# Recognition of a methyltransferase domain by a nanobody

A tryptophan on a β-strand was the most distinctive residue of the site, offering both a broad aromatic face and a ring NH able to donate a hydrogen bond. It lay among nonpolar side chains, bordered by loops rich in asparagine. The target was a methyltransferase domain-containing protein from a Rhodobacterales bacterium, possibly represented here by a single domain.

Target sequence: MKNQELAFTSNEGDNWFIRNKSKIKENSAEISLLCNWLMPYQNQISTILEIGSGPGNKLAQICWQLNAMGWGVEPSKKAVDFANKNYNKNCKFTVATADNLSFLNVTFDLVHFGFCLYLVSRNKINTVIKQADKLVKPGKFLSIIDFDPRTSFENDYVHFEGLKSYKNNYYKMFCDLGNYSLINKFSFSEKSFCFSKKEDDRICLTLLYKEN

Starting nanobody: EVQLVESGGGLVQAGDSLRLSCTASGRISDDYAMAWFRQAPGKEREFVSVIVGPRHAADYADSVRGRFSISADSAKNTVYLQMNSLKPEDTAVYYCAVIDDWDIVGVYDRDHYDHWGQGTQVTVSS

The two are predicted to dock like this:
């Protein structure tokens, strides 16, 4: 589908929130790991953007642990309303899609992709990568949580007819720009927080440095 | 209505330190941003520093990062700007401002602030 972003802003974003509201955790292990990786640089991280912030709990944890100001962008109106109600300490949330962030006229010390790149329309993925790059301050950080496949492939998205999921190693797309260095990669399954022999269970957290 | 009163300005020499205070009266929500802006003669007000409640996360303009420090005393409704290693370029009227419902773009934009103090002059001689 060429415009999956519209499906998420008009329907599936809210449906995803409703299905997952009871599973919201305020202290996620992968976010604790990210913050641990960033702790040596804490005094350099004042502002954080999360793209795909969902119900807001993960950005709230990052901002709490690093004592930073955060902004989350999320296509679900219901998720954004929930996030602004429950996680408004040092964080704000706005309805937006990853491909339409030009209204952000500031740059950030950390840009985090919150498990959303696999759902971006393929005709928009390069735009999303380039916009996010512009939002990262030189000498600062980008992080991504997403699937960890051996090779890129697509599947039908099970929750909305006509949508696709695009599994890929998205941190490599930033490295291919020529100005990012991979600092850390941790591959794990959600169930065990350990590396999984089952490729379909693999997700990864990556931390990248944007060169000056 | 929120009223802001700045104090602590003055004439100092390059390399000196100075501490500005901004005290708010009236009701401010827990989800506030308080900022310092400055205006040199013939220039527009420019962002200097911001602190957001209630955990006091802060940010700074690049021109002052490492030299200035913003802090807050919530019990006194007061925000401080500690200015170290002052330079003649820091000469300006310093204004305190507050937003009750901040956003991350808006905290840097003087046009987003609802309430302003009258300003306090800082003059740094060479």

All structures and outcomes came from computation, and none was measured in the laboratory. Residues are numbered sequentially along each chain, not by an antibody scheme.

In the starting model, the binder's CDR3 loop covered target Trp71 and Met69, CDR2 reached target Ser46, Trp64 and Lys89, and CDR1 met target Lys92. Each variant was made from the best design so far, called the parent, and compared with it.

## Val50Gln

Binder Val50, in CDR2, only grazed target Met69 before it was changed to glutamine. The variant was a far poorer predicted binder and was dropped. It could not be placed reliably on the target. The loss of so faint a contact hardly explained this, but a longer, polar side chain may have disturbed the packing that supported the binder's loops.

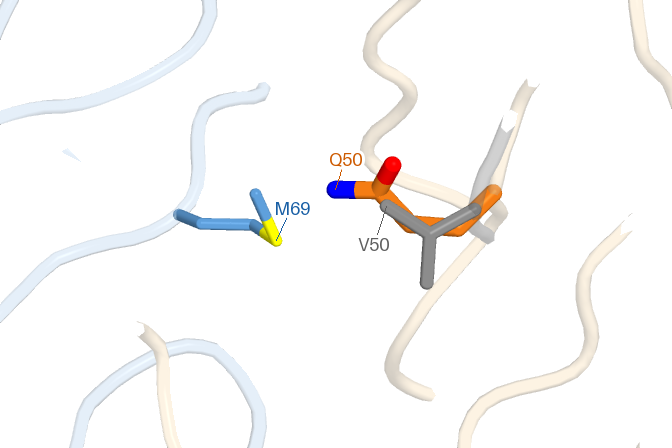
Val50Gln beside target Met69, with the old side chain in gray, the new one in orange and the target in blue. Only one of the repeated predictions is pictured each time, with dashes for its possible hydrogen bonds; the text goes by what most predictions agree on, which may be fewer bonds.

## Val105Asn

In CDR3, asparagine replaced Val105, which had rested against target Trp71 and Leu104. This gave a better predicted binder, which became the parent. The new side chain hydrogen-bonded to the backbone of target Phe103 and Asn105 and lay against the latter. Nearby, binder Ile104 exchanged its contacts with target Thr47 and Gly70 for one with Val106. An amide probably suited this position because it could satisfy backbone groups in the target loop, as valine could not.

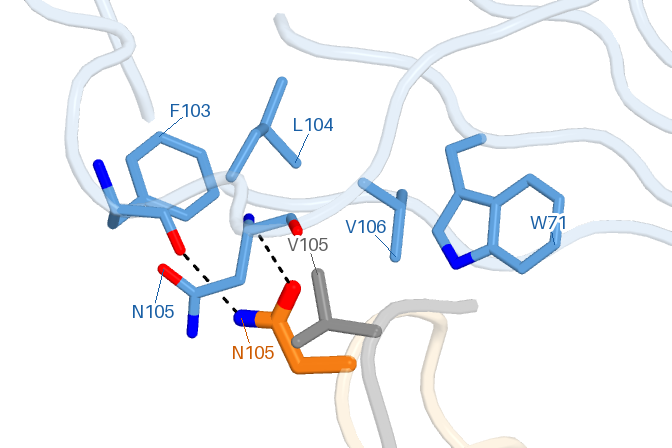
Val105Asn with target Trp71 and the loop from Phe103 to Val106.

## Asp103Leu

Binder Asp103, a CDR3 residue in marginal contact with target Trp71 and Lys92, was changed to leucine. Predicted binding was about the same, and the parent was kept. Leucine packed against both target residues, but binder Asn105 lost its hydrogen bond to target Phe103. The added nonpolar contact may have been offset by this and other losses.

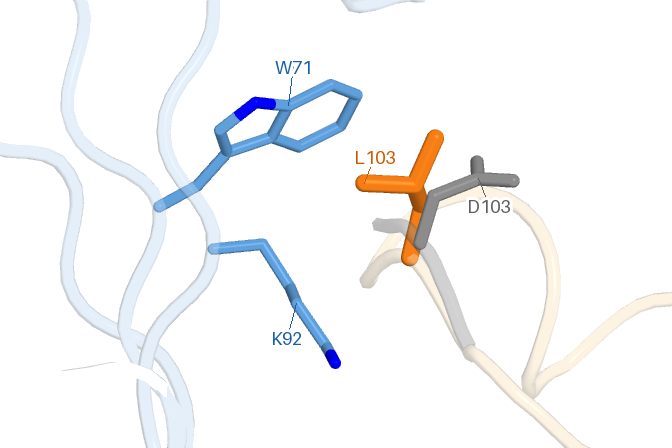
Asp103Leu beside target Trp71 and Lys92.

## Val107Ile

Val107 of CDR3, which had no persistent contact with the target, was lengthened to isoleucine. The result was a better predicted binder, and the change was carried forward. Ile107 reached target Met69, while binder Arg55 and Trp102 gained backbone hydrogen bonds to target Asn90 and Lys92, respectively. The extra carbon probably filled a gap beside the nonpolar methionine and helped the neighbouring residues settle.

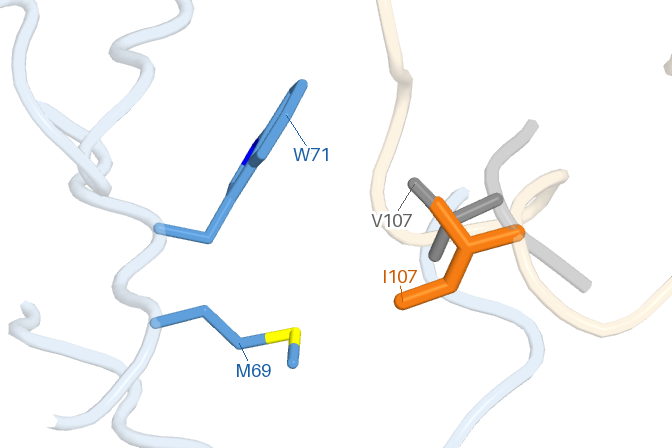
Val107Ile with target Met69 and Trp71.

## Pro54Ser and Asn105Leu

Serine replaced Pro54 of CDR2, which lay against target Lys89, and leucine replaced binder Asn105, which bonded to the backbone of target Phe103 and Asn105. Together they made a far poorer predicted binder, and neither was kept. Ser54 scarcely reached Lys89. Leu105 touched target Leu104 and Val106, but its side chain could form no hydrogen bonds. Their loss was a plausible cause, although this variant alone could not separate the two changes.

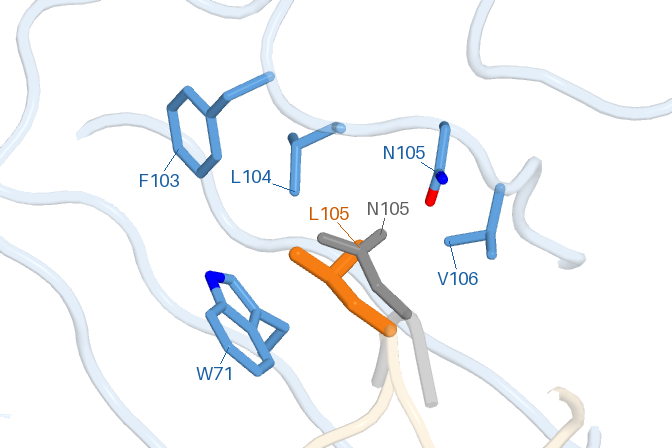
Asn105Leu with target Trp71 and the loop from Phe103 to Val106.

## Pro54Ala

Binder Pro54, still resting on target Lys89, was changed on its own to alanine. The variant was neither a better nor a poorer predicted binder, so proline stayed. Alanine only brushed target Lys89 and Asn90, and binder Arg55 lost its backbone hydrogen bond to Asn90. The proline contact thus appeared dispensable. This pointed toward Asn105Leu as the main liability in the preceding pair, though serine need not behave like alanine.

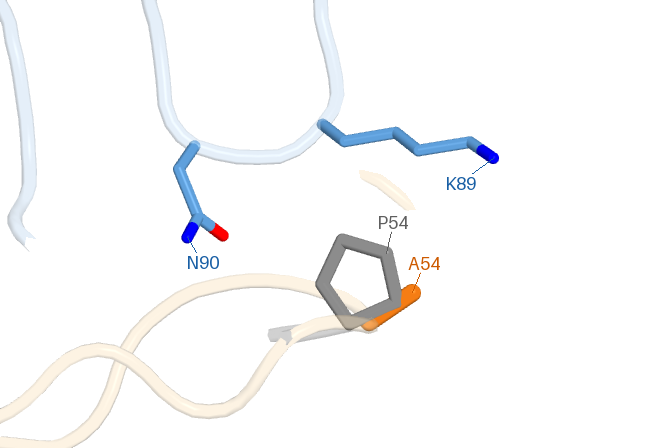
Pro54Ala beside target Lys89 and Asn90.

## Trp102Glu

Binder Trp102, in CDR3, lay across target Met69, Trp71, Asn90 and Lys92 and made a backbone hydrogen bond to that lysine. Changing it to glutamate produced a far poorer predicted binder, and the parent stood. No dependable binding arrangement emerged. Although a carboxylate could in principle pair with Lys92, it probably could not replace the broad surface of the indole, and would be costly to bury beside nonpolar groups.

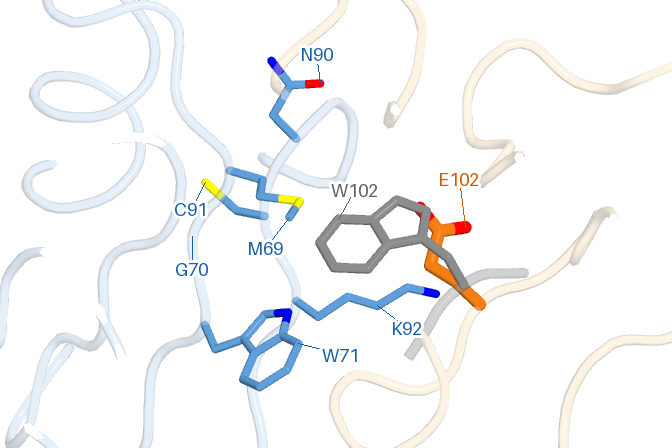
Trp102Glu with target Met69, Trp71, Asn90 and Lys92.

## Ile104Val and Asn105Leu

Binder Ile104, nestled among target Met69, Trp71, Val106 and Phe108, was shortened to valine, while its hydrogen-bonding neighbour Asn105 became leucine. This variant was a much poorer predicted binder and was set aside. Val104 lost target Val106 but kept the other contacts, and Leu105 touched target Leu104 with none of the former hydrogen bonds. Both variants carrying Leu105 had fared badly, which suggested that the amide mattered, although reduced packing at position 104 may have contributed.

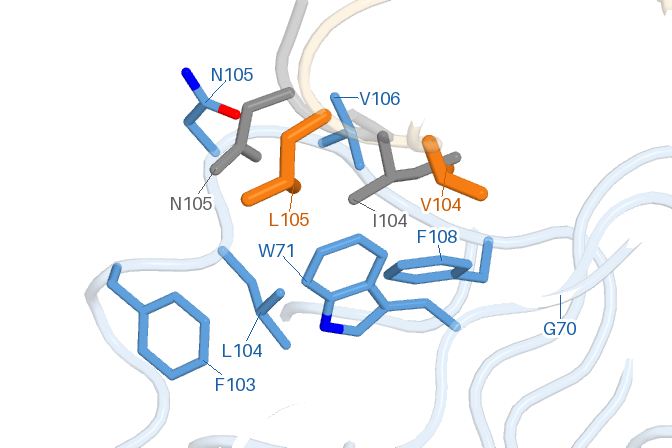
Ile104Val and Asn105Leu with target Trp71, Phe108 and the loop from Phe103 to Val106.

## Trp102Asp and Asp103Tyr

Aspartate replaced binder Trp102, which spanned the target strands bearing Met69 and Lys92, and tyrosine replaced binder Asp103, which in this parent leaned on target Trp71. A far poorer predicted binder resulted, and both changes were discarded. The model found no trustworthy placement, so new contacts could not be read. As with Trp102Glu, losing the indole was the likely cause, and an aromatic ring one position along did not rescue the variant.

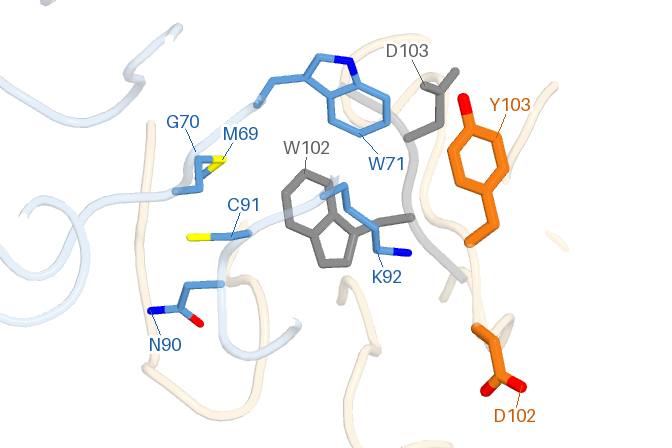
Trp102Asp and Asp103Tyr laid onto the parent's pose, with target Met69, Trp71, Asn90 and Lys92.

## Gly53His and Asp101Lys

Gly53 of CDR2, just within reach of target Asn90, became histidine, and Asp101 of CDR3, which formed a salt bridge with target Lys92, became lysine. The variant was a poorer predicted binder than the parent, which was retained. His53 still only grazed Asn90, and Lys101 held no lasting contact with the target. Reversing the charge opposite a lysine was the simplest explanation, but a cost from replacing the glycine could not be excluded.

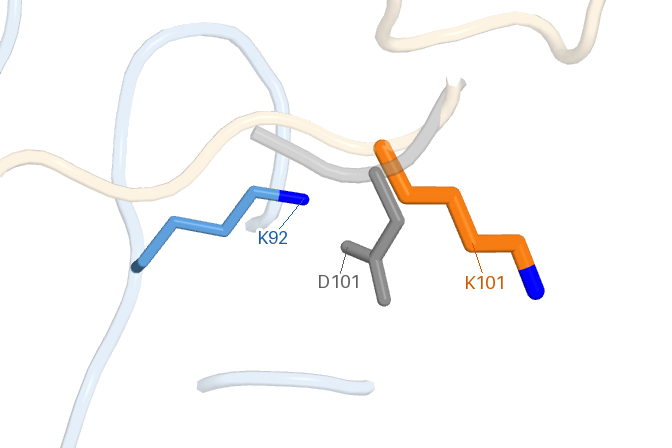
Asp101Lys with target Lys92.

## Asp31Thr and His56Gly

Threonine replaced Asp31 of CDR1, another salt-bridge partner of target Lys92, and glycine replaced His56 of CDR2, which lightly touched target Asn67 and Asn90. The pair yielded a better predicted binder, which became the parent.

Thr31 gave up the salt bridge and settled against target Asn88, while Gly56 only brushed Asn67. Binder Asp30 gained packing against target Lys89, as did binder Val50 against target Met69, and the backbone hydrogen bond of binder Arg55 moved from target Asn90 to Asn67. Glycine may have let CDR2 adjust, and threonine may have repositioned CDR1, but neither change was tested alone.

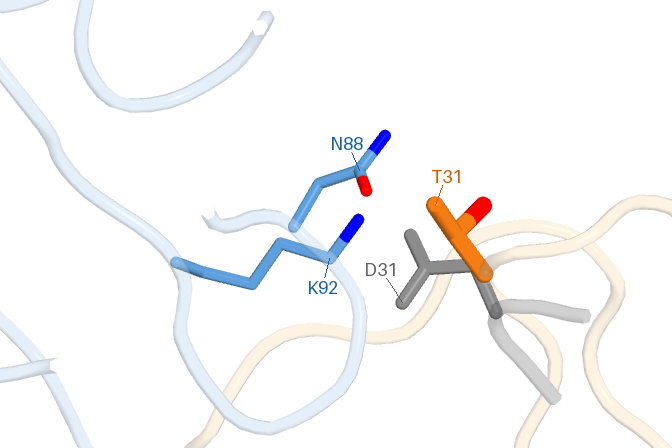
Asp31Thr with target Asn88 and Lys92.

## Ile104Asn and Asn105Val

Binder Ile104, now against target Trp71, Val106 and Phe108, was changed to asparagine, and binder Asn105, still bonded to the target backbone, was returned to valine. The combination was a poorer predicted binder and went no further. Asn104 touched and hydrogen-bonded to target Trp71 but lost Val106 and Phe108. Val105 touched target Asn105 without bonding to the backbone. The new hydrogen bond apparently did not repay placing a polar group in a nonpolar patch and a nonpolar group against exposed backbone.

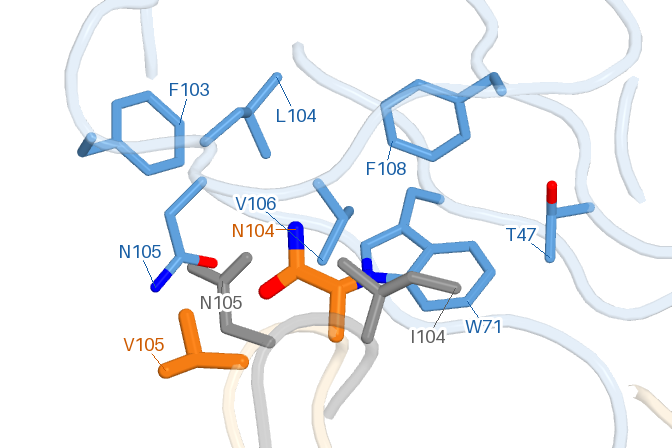
Ile104Asn and Asn105Val with target Trp71, Phe108 and the loop from Phe103 to Val106.

## Asp30Glu and Gly53Ala

Asp30 of CDR1, which lay against target Lys89 and formed a salt bridge with it, was extended to glutamate. Binder Gly53, at the fringe of target Lys89 and Asn90, became alanine. This made a poorer predicted binder, leaving the parent in place. Glu30 kept the charge but had no stable partner, and Ala53 hardly met Lys89. Binder Arg55 also lost its backbone hydrogen bond to target Asn67. The salt bridge may have depended on aspartate's shorter reach, or CDR2 on glycine's flexibility.

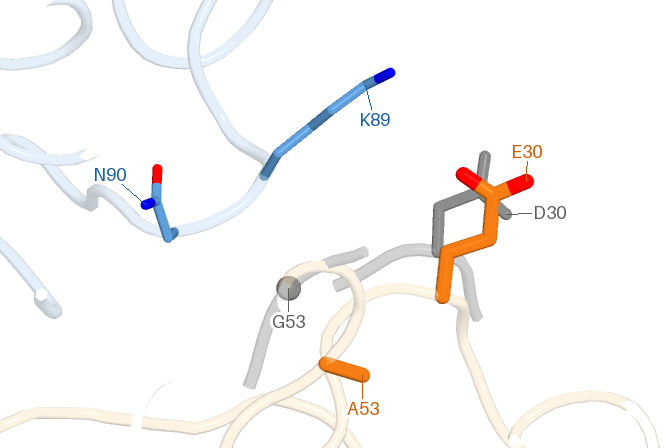
Asp30Glu and Gly53Ala near target Lys89 and Asn90.

## Gly56Leu

Leucine was introduced at binder Gly56, which had only glancing contact with target Asn67. The variant proved a poorer predicted binder, and glycine was retained. Leu56 itself made no firmer contact, but the effects spread: binder Arg55 lost its backbone hydrogen bond to Asn67, and binder Asp30 and Val50 lost their packing on target Lys89 and Met69. These were the contacts that had arrived with Asp31Thr and His56Gly, which suggested that glycine allowed a loop shape less accessible to leucine or histidine.

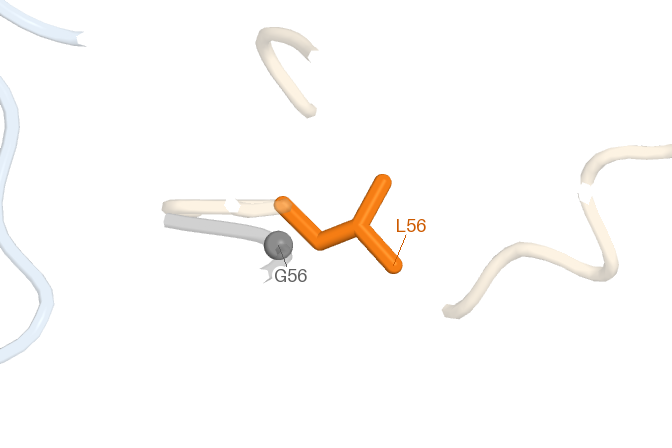
Gly56Leu in the binder, with no target residue near enough to be drawn.

## Asp103Leu in a later parent

Binder Asp103, now resting on target Trp71, was again changed to leucine. The variant was about as good a predicted binder as the parent and was not adopted. This time leucine only skimmed Trp71. Binder Asp101 lost its salt bridge to target Lys92, while binder Asp100 gained a backbone hydrogen bond to that lysine and binder Ile104 reached target Leu104. Gains and losses again seemed to cancel.

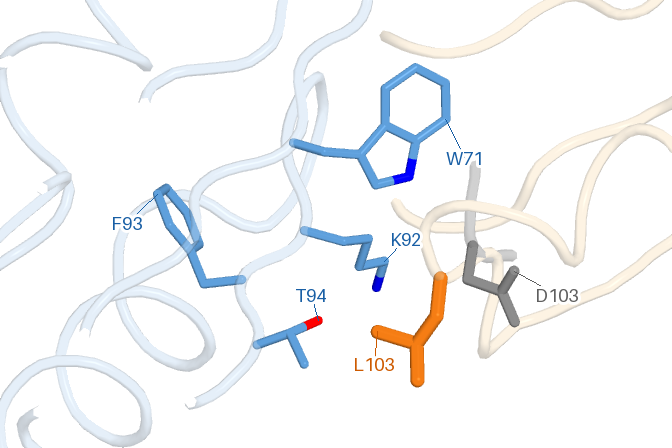
Asp103Leu with target Trp71, Lys92, Phe93 and Thr94.

## The resulting design

The best design carried Asp31Thr, His56Gly, Val105Asn and Val107Ile. It was a far better predicted binder than the starting nanobody, and its interface was modelled with confidence.

Final sequence: EVQLVESGGGLVQAGDSLRLSCTASGRISDTYAMAWFRQAPGKEREFVSVIVGPRGAADYADSVRGRFSISADSAKNTVYLQMNSLKPEDTAVYYCAVIDDWDINGIYDRDHYDHWGQGTQVTVSS

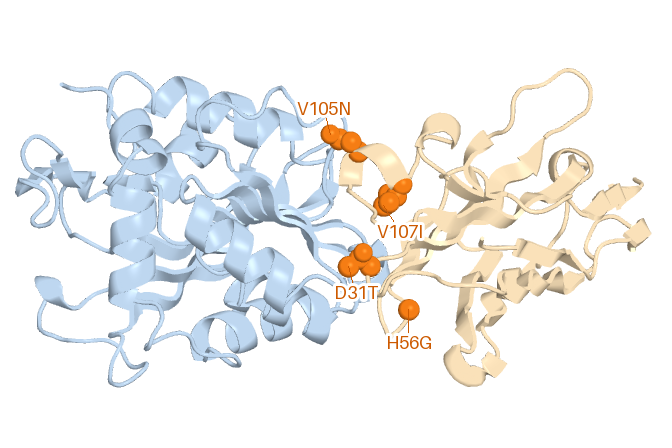
The whole final complex, with the target in pale blue, the binder in pale orange and the side chains that differ from the start as orange spheres.

## What the target asked of a binder

The predictions favored a CDR3 that matched the site's chemistry position by position. This meant a large aromatic side chain at binder position 102 against target Asn90 to Lys92, and isoleucine at 107 to reach target Met69. Asparagine at 105 bonded to the backbone of the target loop. Isoleucine at 104 fitted target Trp71, Val106 and Phe108, although it was never changed alone. Position 103 accepted aspartate and leucine about equally.

Around this core, the favored binder kept Asp30 and Asp101 opposite target Lys89 and Lys92, Thr31 against target Asn88, and glycine at 53, all on the evidence of paired changes. Single changes supported valine at 50 and glycine at 56, while position 54 tolerated alanine in place of proline.

The predictions disfavored an acid at binder position 102, glutamine at 50, a bulky residue at 56 and a nonpolar side chain at 105. Less certainly, they also argued against a positive charge at 101 and a polar group at 104.